User: The target is a DUF6950 domain-containing protein from Sphingomonas.

Target sequence: MSAVMIRRRDAAQATLDHFSGRPFAWGGSDCARLIAWHLRRLGYKPGLSRGGPYKSALGAHRALARAGFASLDQWLEWMGLAPIPPAAAIVGDIVKGTGDDVFGALGVCLGNGRLLGYSEEAEGAVVMQAIDLAAAWRAEPR

Starting antibody Fv, numbered sequentially along each chain: VH: QVQLQESGPGLVKPSQTLSLTCSFSGFSLSDKENEVGWIRQPSGKGLEWLAHISGFNLIAYNPSLKSRLTISKDTSKNQVSLKITSVTAADTAVYFCAHGRILQFGLRYWGQGTLVTVSS VL: DIQMTQSTSSLSASVGDRVTITCRASQSVYNALNWYQQKPGKAVKLLIYYASDLQSGVPSRFSGSGSGTDYTLTISSLQQEDFATYFCQQDLNNLWTFGQGTKLEIK

Backbone model:
Amino acid sequence: MSAVMIRRRDAAQATLDHFSGRPFAWGGSDCARLIAWHLRRLGYKPGLSRGGPYKSALGAHRALARAGFASLDQWLEWMGLAPIPPAAAIVGDIVKGTGDDVFGALGVCLGNGRLLGYSEEAEGAVVMQAIDLAAAWRAEPR
Amino acid sequence: QVQLQESGPGLVKPSQTLSLTCSFSGFSLSDKENEVGWIRQPSGKGLEWLAHISGFNLIAYNPSLKSRLTISKDTSKNQVSLKITSVTAADTAVYFCAHGRILQFGLRYWGQGTLVTVSS
Amino acid sequence: DIQMTQSTSSLSASVGDRVTITCRASQSVYNALNWYQQKPGKAVKLLIYYASDLQSGVPSRFSGSGSGTDYTLTISSLQQEDFATYFCQQDLNNLWTFGQGTKLEIK
Repeated sequence: MSAVMIRRRDAAQATLDHFSGRPFAWGGSDCARLIAWHLRRLGYKPGLSRGGPYKSALGAHRALARAGFASLDQWLEWMGLAPIPPAAAIVGDIVKGTGDDVFGALGVCLGNGRLLGYSEEAEGAVVMQAIDLAAAWRAEPR
Repeated sequence: QVQLQESGPGLVKPSQTLSLTCSFSGFSLSDKENEVGWIRQPSGKGLEWLAHISGFNLIAYNPSLKSRLTISKDTSKNQVSLKITSVTAADTAVYFCAHGRILQFGLRYWGQGTLVTVSS
Repeated sequence: DIQMTQSTSSLSASVGDRVTITCRASQSVYNALNWYQQKPGKAVKLLIYYASDLQSGVPSRFSGSGSGTDYTLTISSLQQEDFATYFCQQDLNNLWTFGQGTKLEIK
């Protein structure tokens, strides 16, 4: 049994547990903060807190820019996550859907055709079908 | 202590709808990470996955059969149901339900299966 | 969809033999590959998940290996109770597929 795979699975499980039952809230429990929380459990330093507080989608965009990033994709790559083909994503990797949403397109790969993410309609983080993934990033544990 | 049991009609005529029920204990779909899948096996043949449903209401169907399949759950009764419309002799099989969890690989607990024969 | 092929449909062996059963995927499945045992009249039993992880309660003589498209189930010293049919299955995505099965028979 791979120690790296155990860390990946445990991080994904902890992230699901932490955000399950936490309603979506910009600047509190949102997509970017879910990804950041997950990546901290894999040993990354996400750096998003430098963007300051926000309470809306527009505020989230401005907070991202204040943190020094033009996009969440750039933020992931700045942390050192390498782009990979979506089909190569395994549990714990970061995935992006083909939707047009700014922060709602990212999720944590669960390694079996599902991803963990947020939707503004949901009362907490949700497990979703991993359909039509547009991009993925390798989140090697550090 | 996890147990699953399939029930079905035993014999179904061609063109009818086959209805199957999986009754289970030792887990609940109120724990949203749990999932139940349906798998079938024609006599002397391999296993064929049909559908699965989770407590998150994530549903998937085998693409080759999708137009004929409907899976549903009744969380309070600990039941998952499968309907297969317009059955033919090719649908004669043992039907299994099985339990898994979204963050676990593999189907950890299986029912014993129930035989359904499609015959005129 | 991802096709799973077990090229050997039937295999004869004796108690004490080392047995290897193979499974090939039509594309890489990144270790999202499970092995099951089926005996007549018994519930199907998970043996190995994620290519090489032993399910709780499964004897240590069972092991899984492989990567990419090619995976194997090994029984290091065959026991009487191991005569059964063995299936591989991928769960890389939510559209699960099984191999055709390999029946292990007494020689």

Every structure and binding outcome here comes from computation rather than experiment.

The first trial pairs heavy-chain F56L with light-chain Y30I. Phe56 rests against the target's Val126 and Val127, and Tyr30 against its Ala87 and Ala88. If built, would this variant beat the starting design, our reference?

Advisor: Probably not; it is predicted to fall far short. No reliable binding pose emerges. One or both aromatic rings may supply surface that the smaller side chains cannot, but their effects can't be separated here.

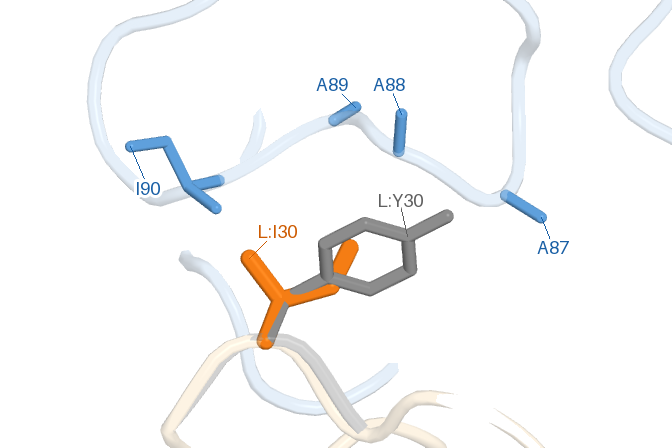
Light-chain Y30I is overlaid on the reference pose, with the old side chain gray, the new one orange, and target Ala87, Ala88, Ala89 and Ile90 blue. Throughout, dashed lines are the polar contacts of just the one model drawn; only those that persist from model to model count as bonds in the text.

User: Light-chain Asn93 only grazes the target's Asn112 and Gly113. How would you characterise the effect of N93T?

Advisor: Favourable: predicted binding improves greatly, and this becomes the reference. Thr93 grazes the same residues, while heavy-chain His52 gains a hydrogen bond to target Arg114. The branched threonine may steady its loop, though its own contacts don't explain the gain.

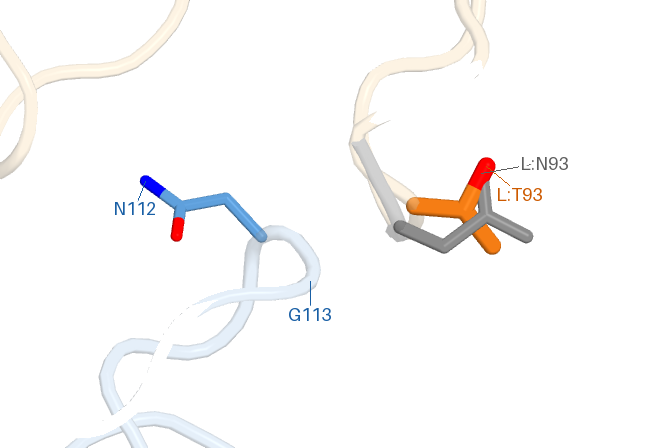
Light-chain N93T is shown beside target Asn112 and Gly113.

User: Heavy-chain Ile59 hydrogen-bonds through its backbone to target Gln129, and heavy-chain Phe105 lies against target Gly111. Would I59L with F105L leave binding unaffected?

Advisor: No, binding is expected to drop. Leu59 keeps the backbone bond, but Leu105 only brushes target Asn112. Losing the flat ring against glycine is a plausible cause, although neither mutation is isolated.

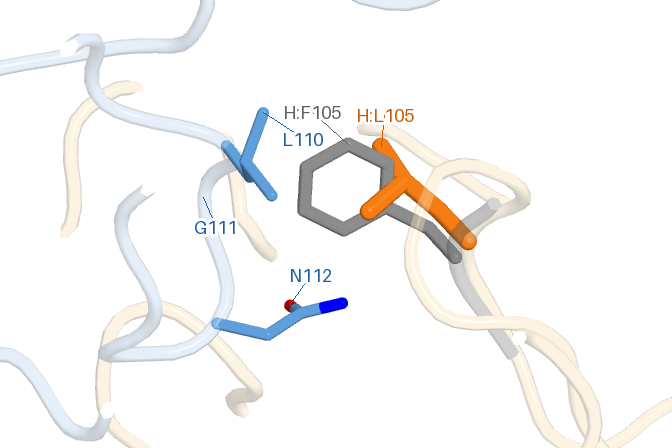
Heavy-chain F105L appears with target Leu110, Gly111 and Asn112.

User: Heavy-chain Glu35 forms a salt bridge with target Arg114. Which way does E35R shift affinity?

Advisor: Downward; predicted affinity drops sharply. The complex has no dependable pose, probably because the mutation replaces an attraction with two positive charges facing each other.

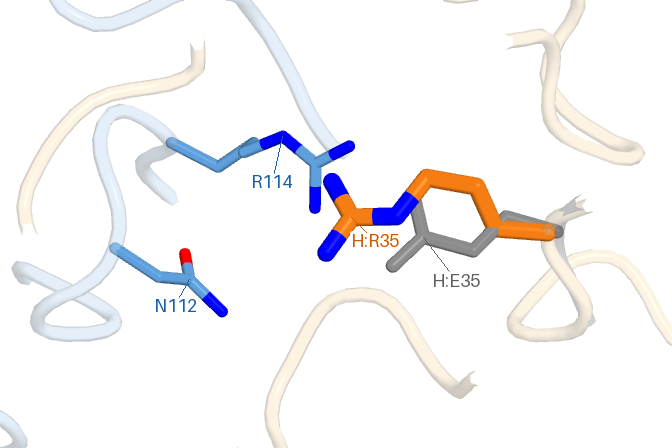
Heavy-chain E35R is laid onto the reference pose near target Asn112 and Arg114.

User: In the reference, heavy-chain Phe56 touches target Val127. Would a variant with F56Y bind better?

Advisor: Probably not; they are predicted to be about even, so Phe56 stays. Tyr56 still touches Val127, suggesting that the ring does the same job with a hydroxyl attached. Elsewhere, heavy-chain Ile102 picks up target Leu110, heavy-chain Phe105 moves from target Gly111 to Asn112, and light-chain Asp91 also meets that asparagine.

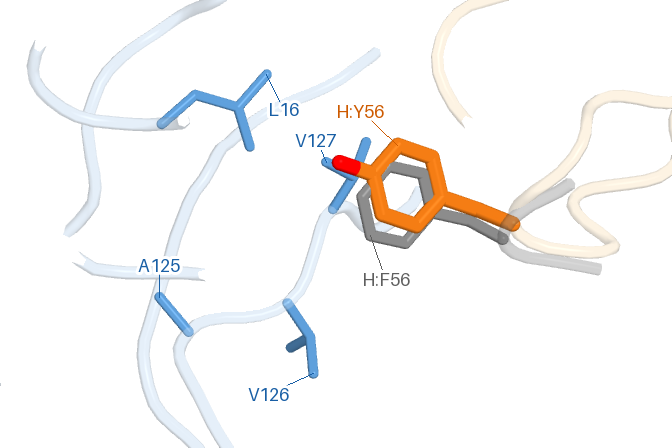
Heavy-chain F56Y is shown with target Leu16, Ala125, Val126 and Val127.

User: Light-chain Tyr30 sits against the target's Ala87 and Ala88. What is the effect of Y30W?

Advisor: Unfavourable: modelled binding suffers. Trp30 contacts target Met5 and Ile90 instead, and light-chain Asp53 loses its hydrogen bond to the backbone of target Met1. The larger ring seems to fit poorly against the two alanines.

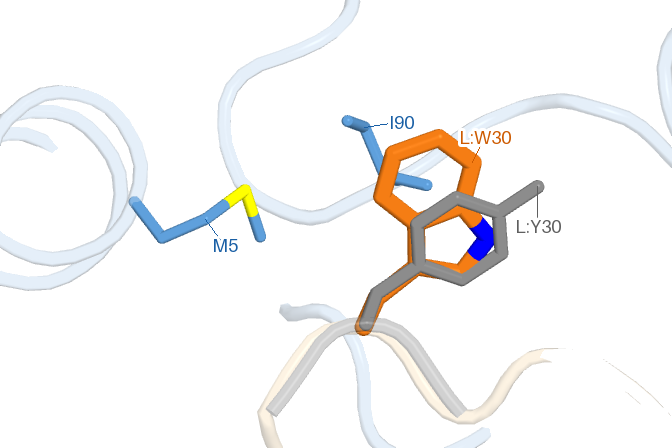
Light-chain Y30W appears near target Met5 and Ile90, with the old binder laid onto the new pose.

User: Next, heavy-chain E35L comes with light-chain L92T. Glu35 pairs with target Arg114, and Leu92 shares a backbone-to-backbone hydrogen bond with target Gly113. Is it true that binding would be unaffected?

Advisor: No, it is predicted to fall steeply, with no convincing pose. Leucine cannot form the salt bridge, which may be enough to explain this, but the threonine could also contribute.

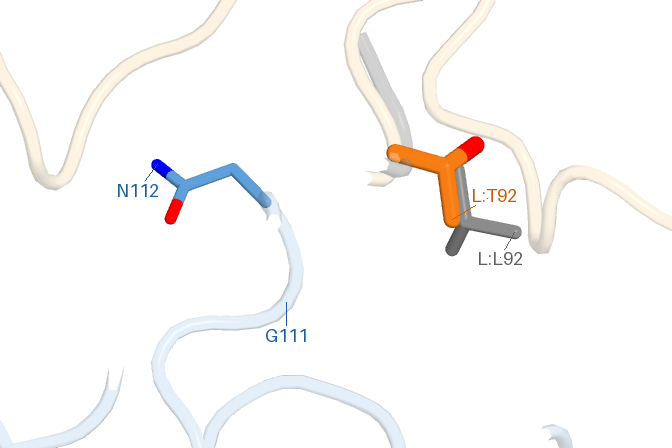
Light-chain L92T is overlaid on the reference pose beside target Gly111 and Asn112.

User: Heavy-chain E35Q swaps that same partner of target Arg114 for an amide. Predict the direction of affinity.

Advisor: Downward; computed affinity drops a long way, again without a reliable pose. Glutamine has nearly glutamate's shape and can still hydrogen-bond, so the negative charge appears to be what matters.

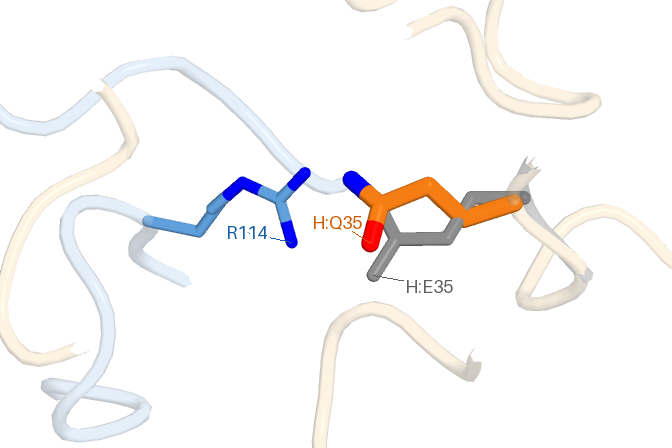
Heavy-chain E35Q is placed on the reference pose next to target Arg114.

User: Heavy-chain Ile102 touches target Val127 and makes a backbone hydrogen bond to target Asn112, while light-chain Tyr50 leans on target Met5. Would a variant carrying I102Q and Y50V beat the reference?

Advisor: Probably not; it is expected to be far weaker, and no trustworthy pose is found. Glutamine puts a polar group by a nonpolar patch, and valine may be too short to reach the methionine. Either or both could be responsible.

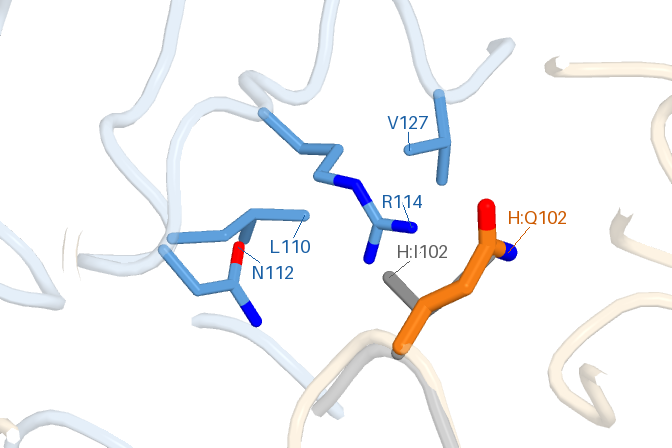
Heavy-chain I102Q is laid onto the reference pose among target Leu110, Asn112, Arg114 and Val127.

User: Characterise heavy-chain F105I, which replaces the ring lying on target Gly111.

Advisor: Unfavourable: predicted binding weakens. Ile105 makes no lasting target contact, and heavy-chain Ile102 loses its backbone bond to target Asn112 while gaining contact with Leu110. As with leucine here, an aliphatic side chain seems to lack the ring's reach and flat face.

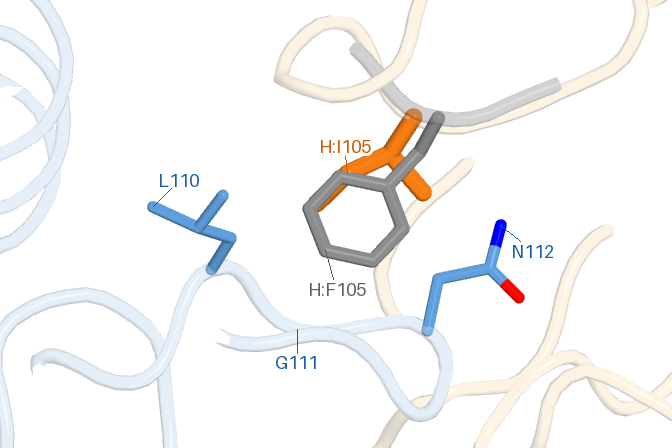
Heavy-chain F105I is shown with target Leu110, Gly111 and Asn112.

User: Heavy-chain Leu103 nestles against Ala12 and Gln13 on a target helix and Leu110 on a target strand. Would L103H leave binding as it is?

Advisor: No, modelled binding drops heavily, and the pose becomes uncertain. A rigid, polar imidazole probably suits this largely nonpolar spot much less than leucine does.

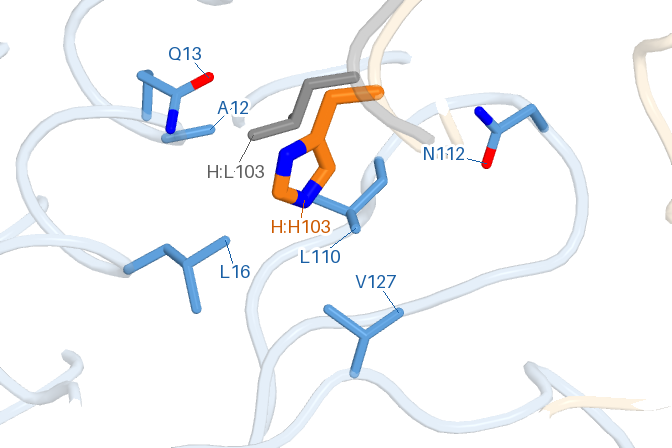
Heavy-chain L103H is overlaid on the reference pose among target Ala12, Gln13, Leu16, Leu110, Asn112 and Val127.

User: This trial combines heavy-chain F56Y with light-chain D53S. Phe56 contacts target Val127, while Asp53 touches target Met1 and hydrogen-bonds to its backbone. Which way does affinity move?

Advisor: Upward; predicted affinity rises, and both mutations enter the reference. Tyr56 keeps the Val127 contact, and Ser53 keeps the hydrogen bond. Since F56Y alone is neutral, the gain probably comes from D53S or from the pairing.

A small, uncharged side chain may be easier to accommodate beside Met1, but the contacts don't explain the improvement. Indeed, heavy-chain His52, Ile102 and Phe105 lose their respective contacts with target Arg114, Val127 and Gly111.

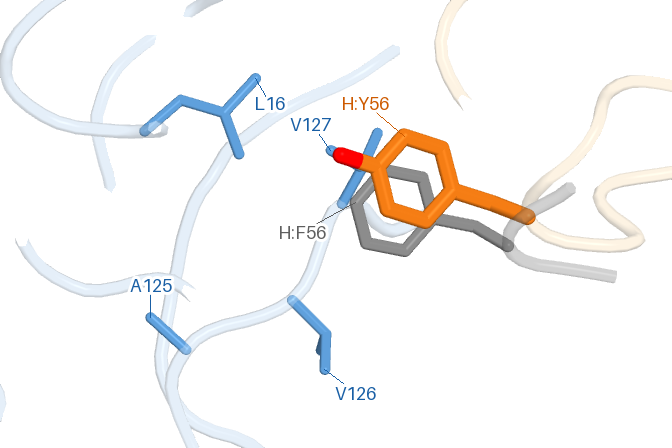
Heavy-chain F56Y appears beside target Leu16, Ala125, Val126 and Val127.

User: Light-chain Leu92 bonds backbone to backbone with target Gly113. If built, would the L92H variant outperform the reference?

Advisor: Most likely, yes; it is predicted to bind better and becomes the reference. His92 keeps that bond and adds another to the backbone of target Ala87, while light-chain Tyr49 gains contact with target Met1. The likely benefit is a side-chain hydrogen bond that leucine cannot make.

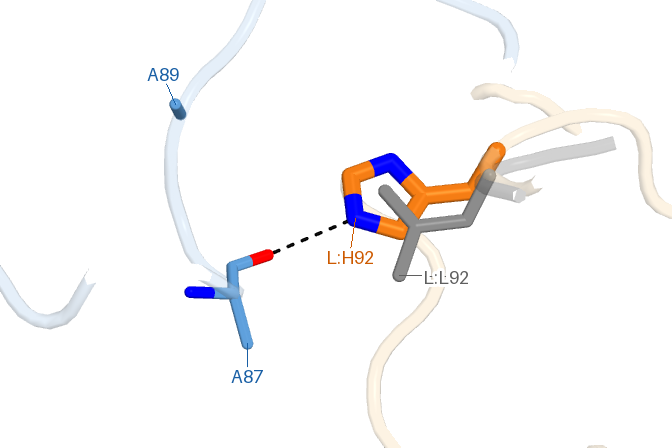
Light-chain L92H is shown with target Ala87 and Ala89.

User: Light-chain Tyr30 now touches target Ala87, Ala88 and Ile90, and light-chain His92 bonds to the target backbone at Ala87 and Gly113. What is the effect of Y30W with H92L?

Advisor: Unfavourable: computed binding suffers badly. Trp30 retains only Ile90, and Leu92 loses the Ala87 bond while its backbone switches to target Asn112. Light-chain Asp91 loses a backbone bond to Asn112, light-chain Tyr49 leaves target Met1, and heavy-chain Phe105 leaves target Val91, though heavy-chain Ile102 gains target Arg114. Trp30 and Leu92 each rank lower in earlier single comparisons, so both probably contribute.

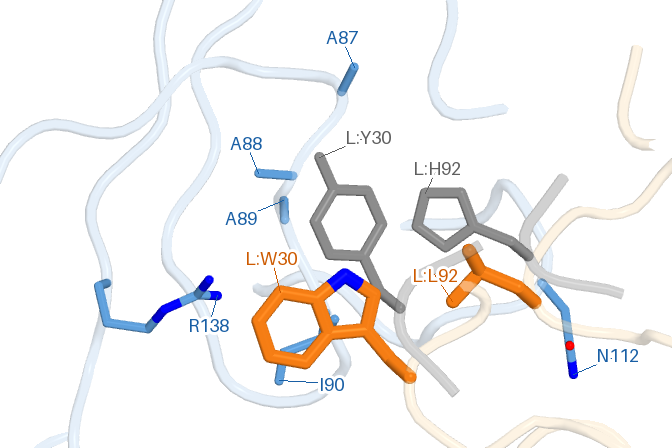
Light-chain H92L and Y30W appear with target Ala87, Ala88, Ala89, Ile90, Asn112 and Arg138.

User: Heavy-chain Leu103 contacts target Ala12, Gln13, Val91 and Leu110. Is it true that L103I would leave binding unaffected?

Advisor: Yes, predicted binding is essentially unaffected, and the reference keeps leucine. Ile103 touches target Arg9, Gln13 and Leu110, and heavy-chain Phe105 gains target Met1. Given the histidine result, nonpolar character seems to matter more here than exact branching.

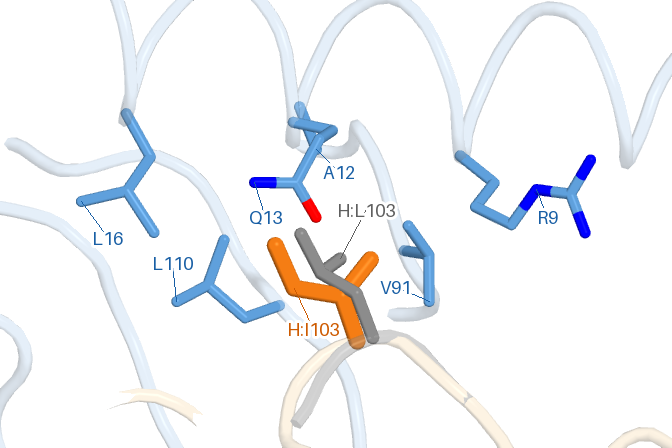
Heavy-chain L103I is shown among target Arg9, Ala12, Gln13, Leu16, Val91 and Leu110.

User: Heavy-chain Ile59 makes a backbone hydrogen bond to target Gln129. Predict how I59K shifts affinity.

Advisor: In neither direction; expected affinity is about the same, so isoleucine stays. Lys59 makes the same bond, presumably because a backbone contact depends little on the side chain.

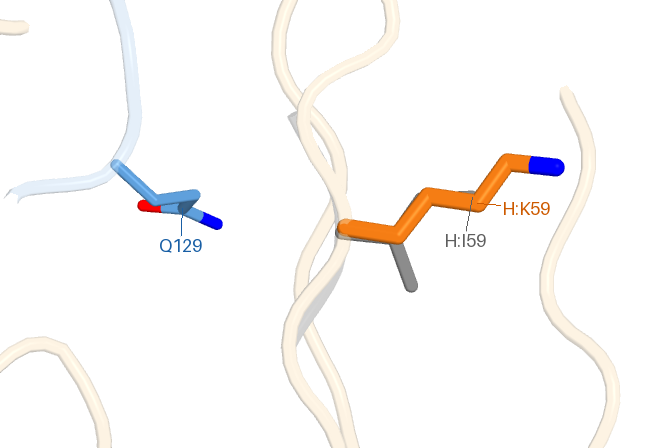
Heavy-chain I59K appears next to target Gln129.

User: Which design ranks best overall?

Advisor: The one carrying heavy-chain F56Y and light-chain D53S, L92H and N93T. It is predicted to bind far better than the start, and its interface is modelled with confidence.

Its sequence is: VH: QVQLQESGPGLVKPSQTLSLTCSFSGFSLSDKENEVGWIRQPSGKGLEWLAHISGYNLIAYNPSLKSRLTISKDTSKNQVSLKITSVTAADTAVYFCAHGRILQFGLRYWGQGTLVTVSS VL: DIQMTQSTSSLSASVGDRVTITCRASQSVYNALNWYQQKPGKAVKLLIYYASSLQSGVPSRFSGSGSGTDYTLTISSLQQEDFATYFCQQDHTNLWTFGQGTKLEIK

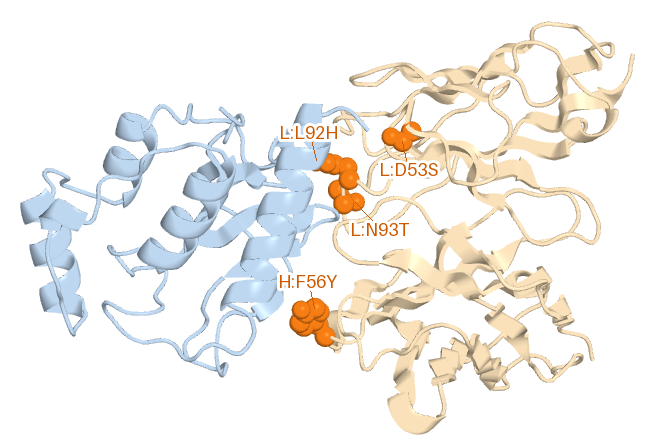
The whole final complex shows the target in pale blue and the binder in pale orange, with side chains that differ from the start as orange spheres.

User: What does this target want from a binder?

Advisor: On the heavy chain, the predictions favor negatively charged Glu35 opposite target Arg114, leucine or isoleucine at 103 against target Gln13 and Leu110, and phenylalanine at 105. Either phenylalanine or tyrosine serves at 56 against target Val127. Position 59 contacts target Gln129 through its backbone and tolerates lysine.

On the light chain, they favor Tyr30 against target Ala87 and Ala88, His92 hydrogen-bonding to the target backbone, threonine at 93, and probably a small, neutral serine at 53 beside target Met1.

They argue against removing the charge at heavy-chain 35, placing histidine at heavy-chain 103, making heavy-chain 105 aliphatic, or enlarging light-chain 30 to tryptophan. Heavy-chain Ile102 and light-chain Tyr50 also look worth keeping, although the evidence comes only from changing them together.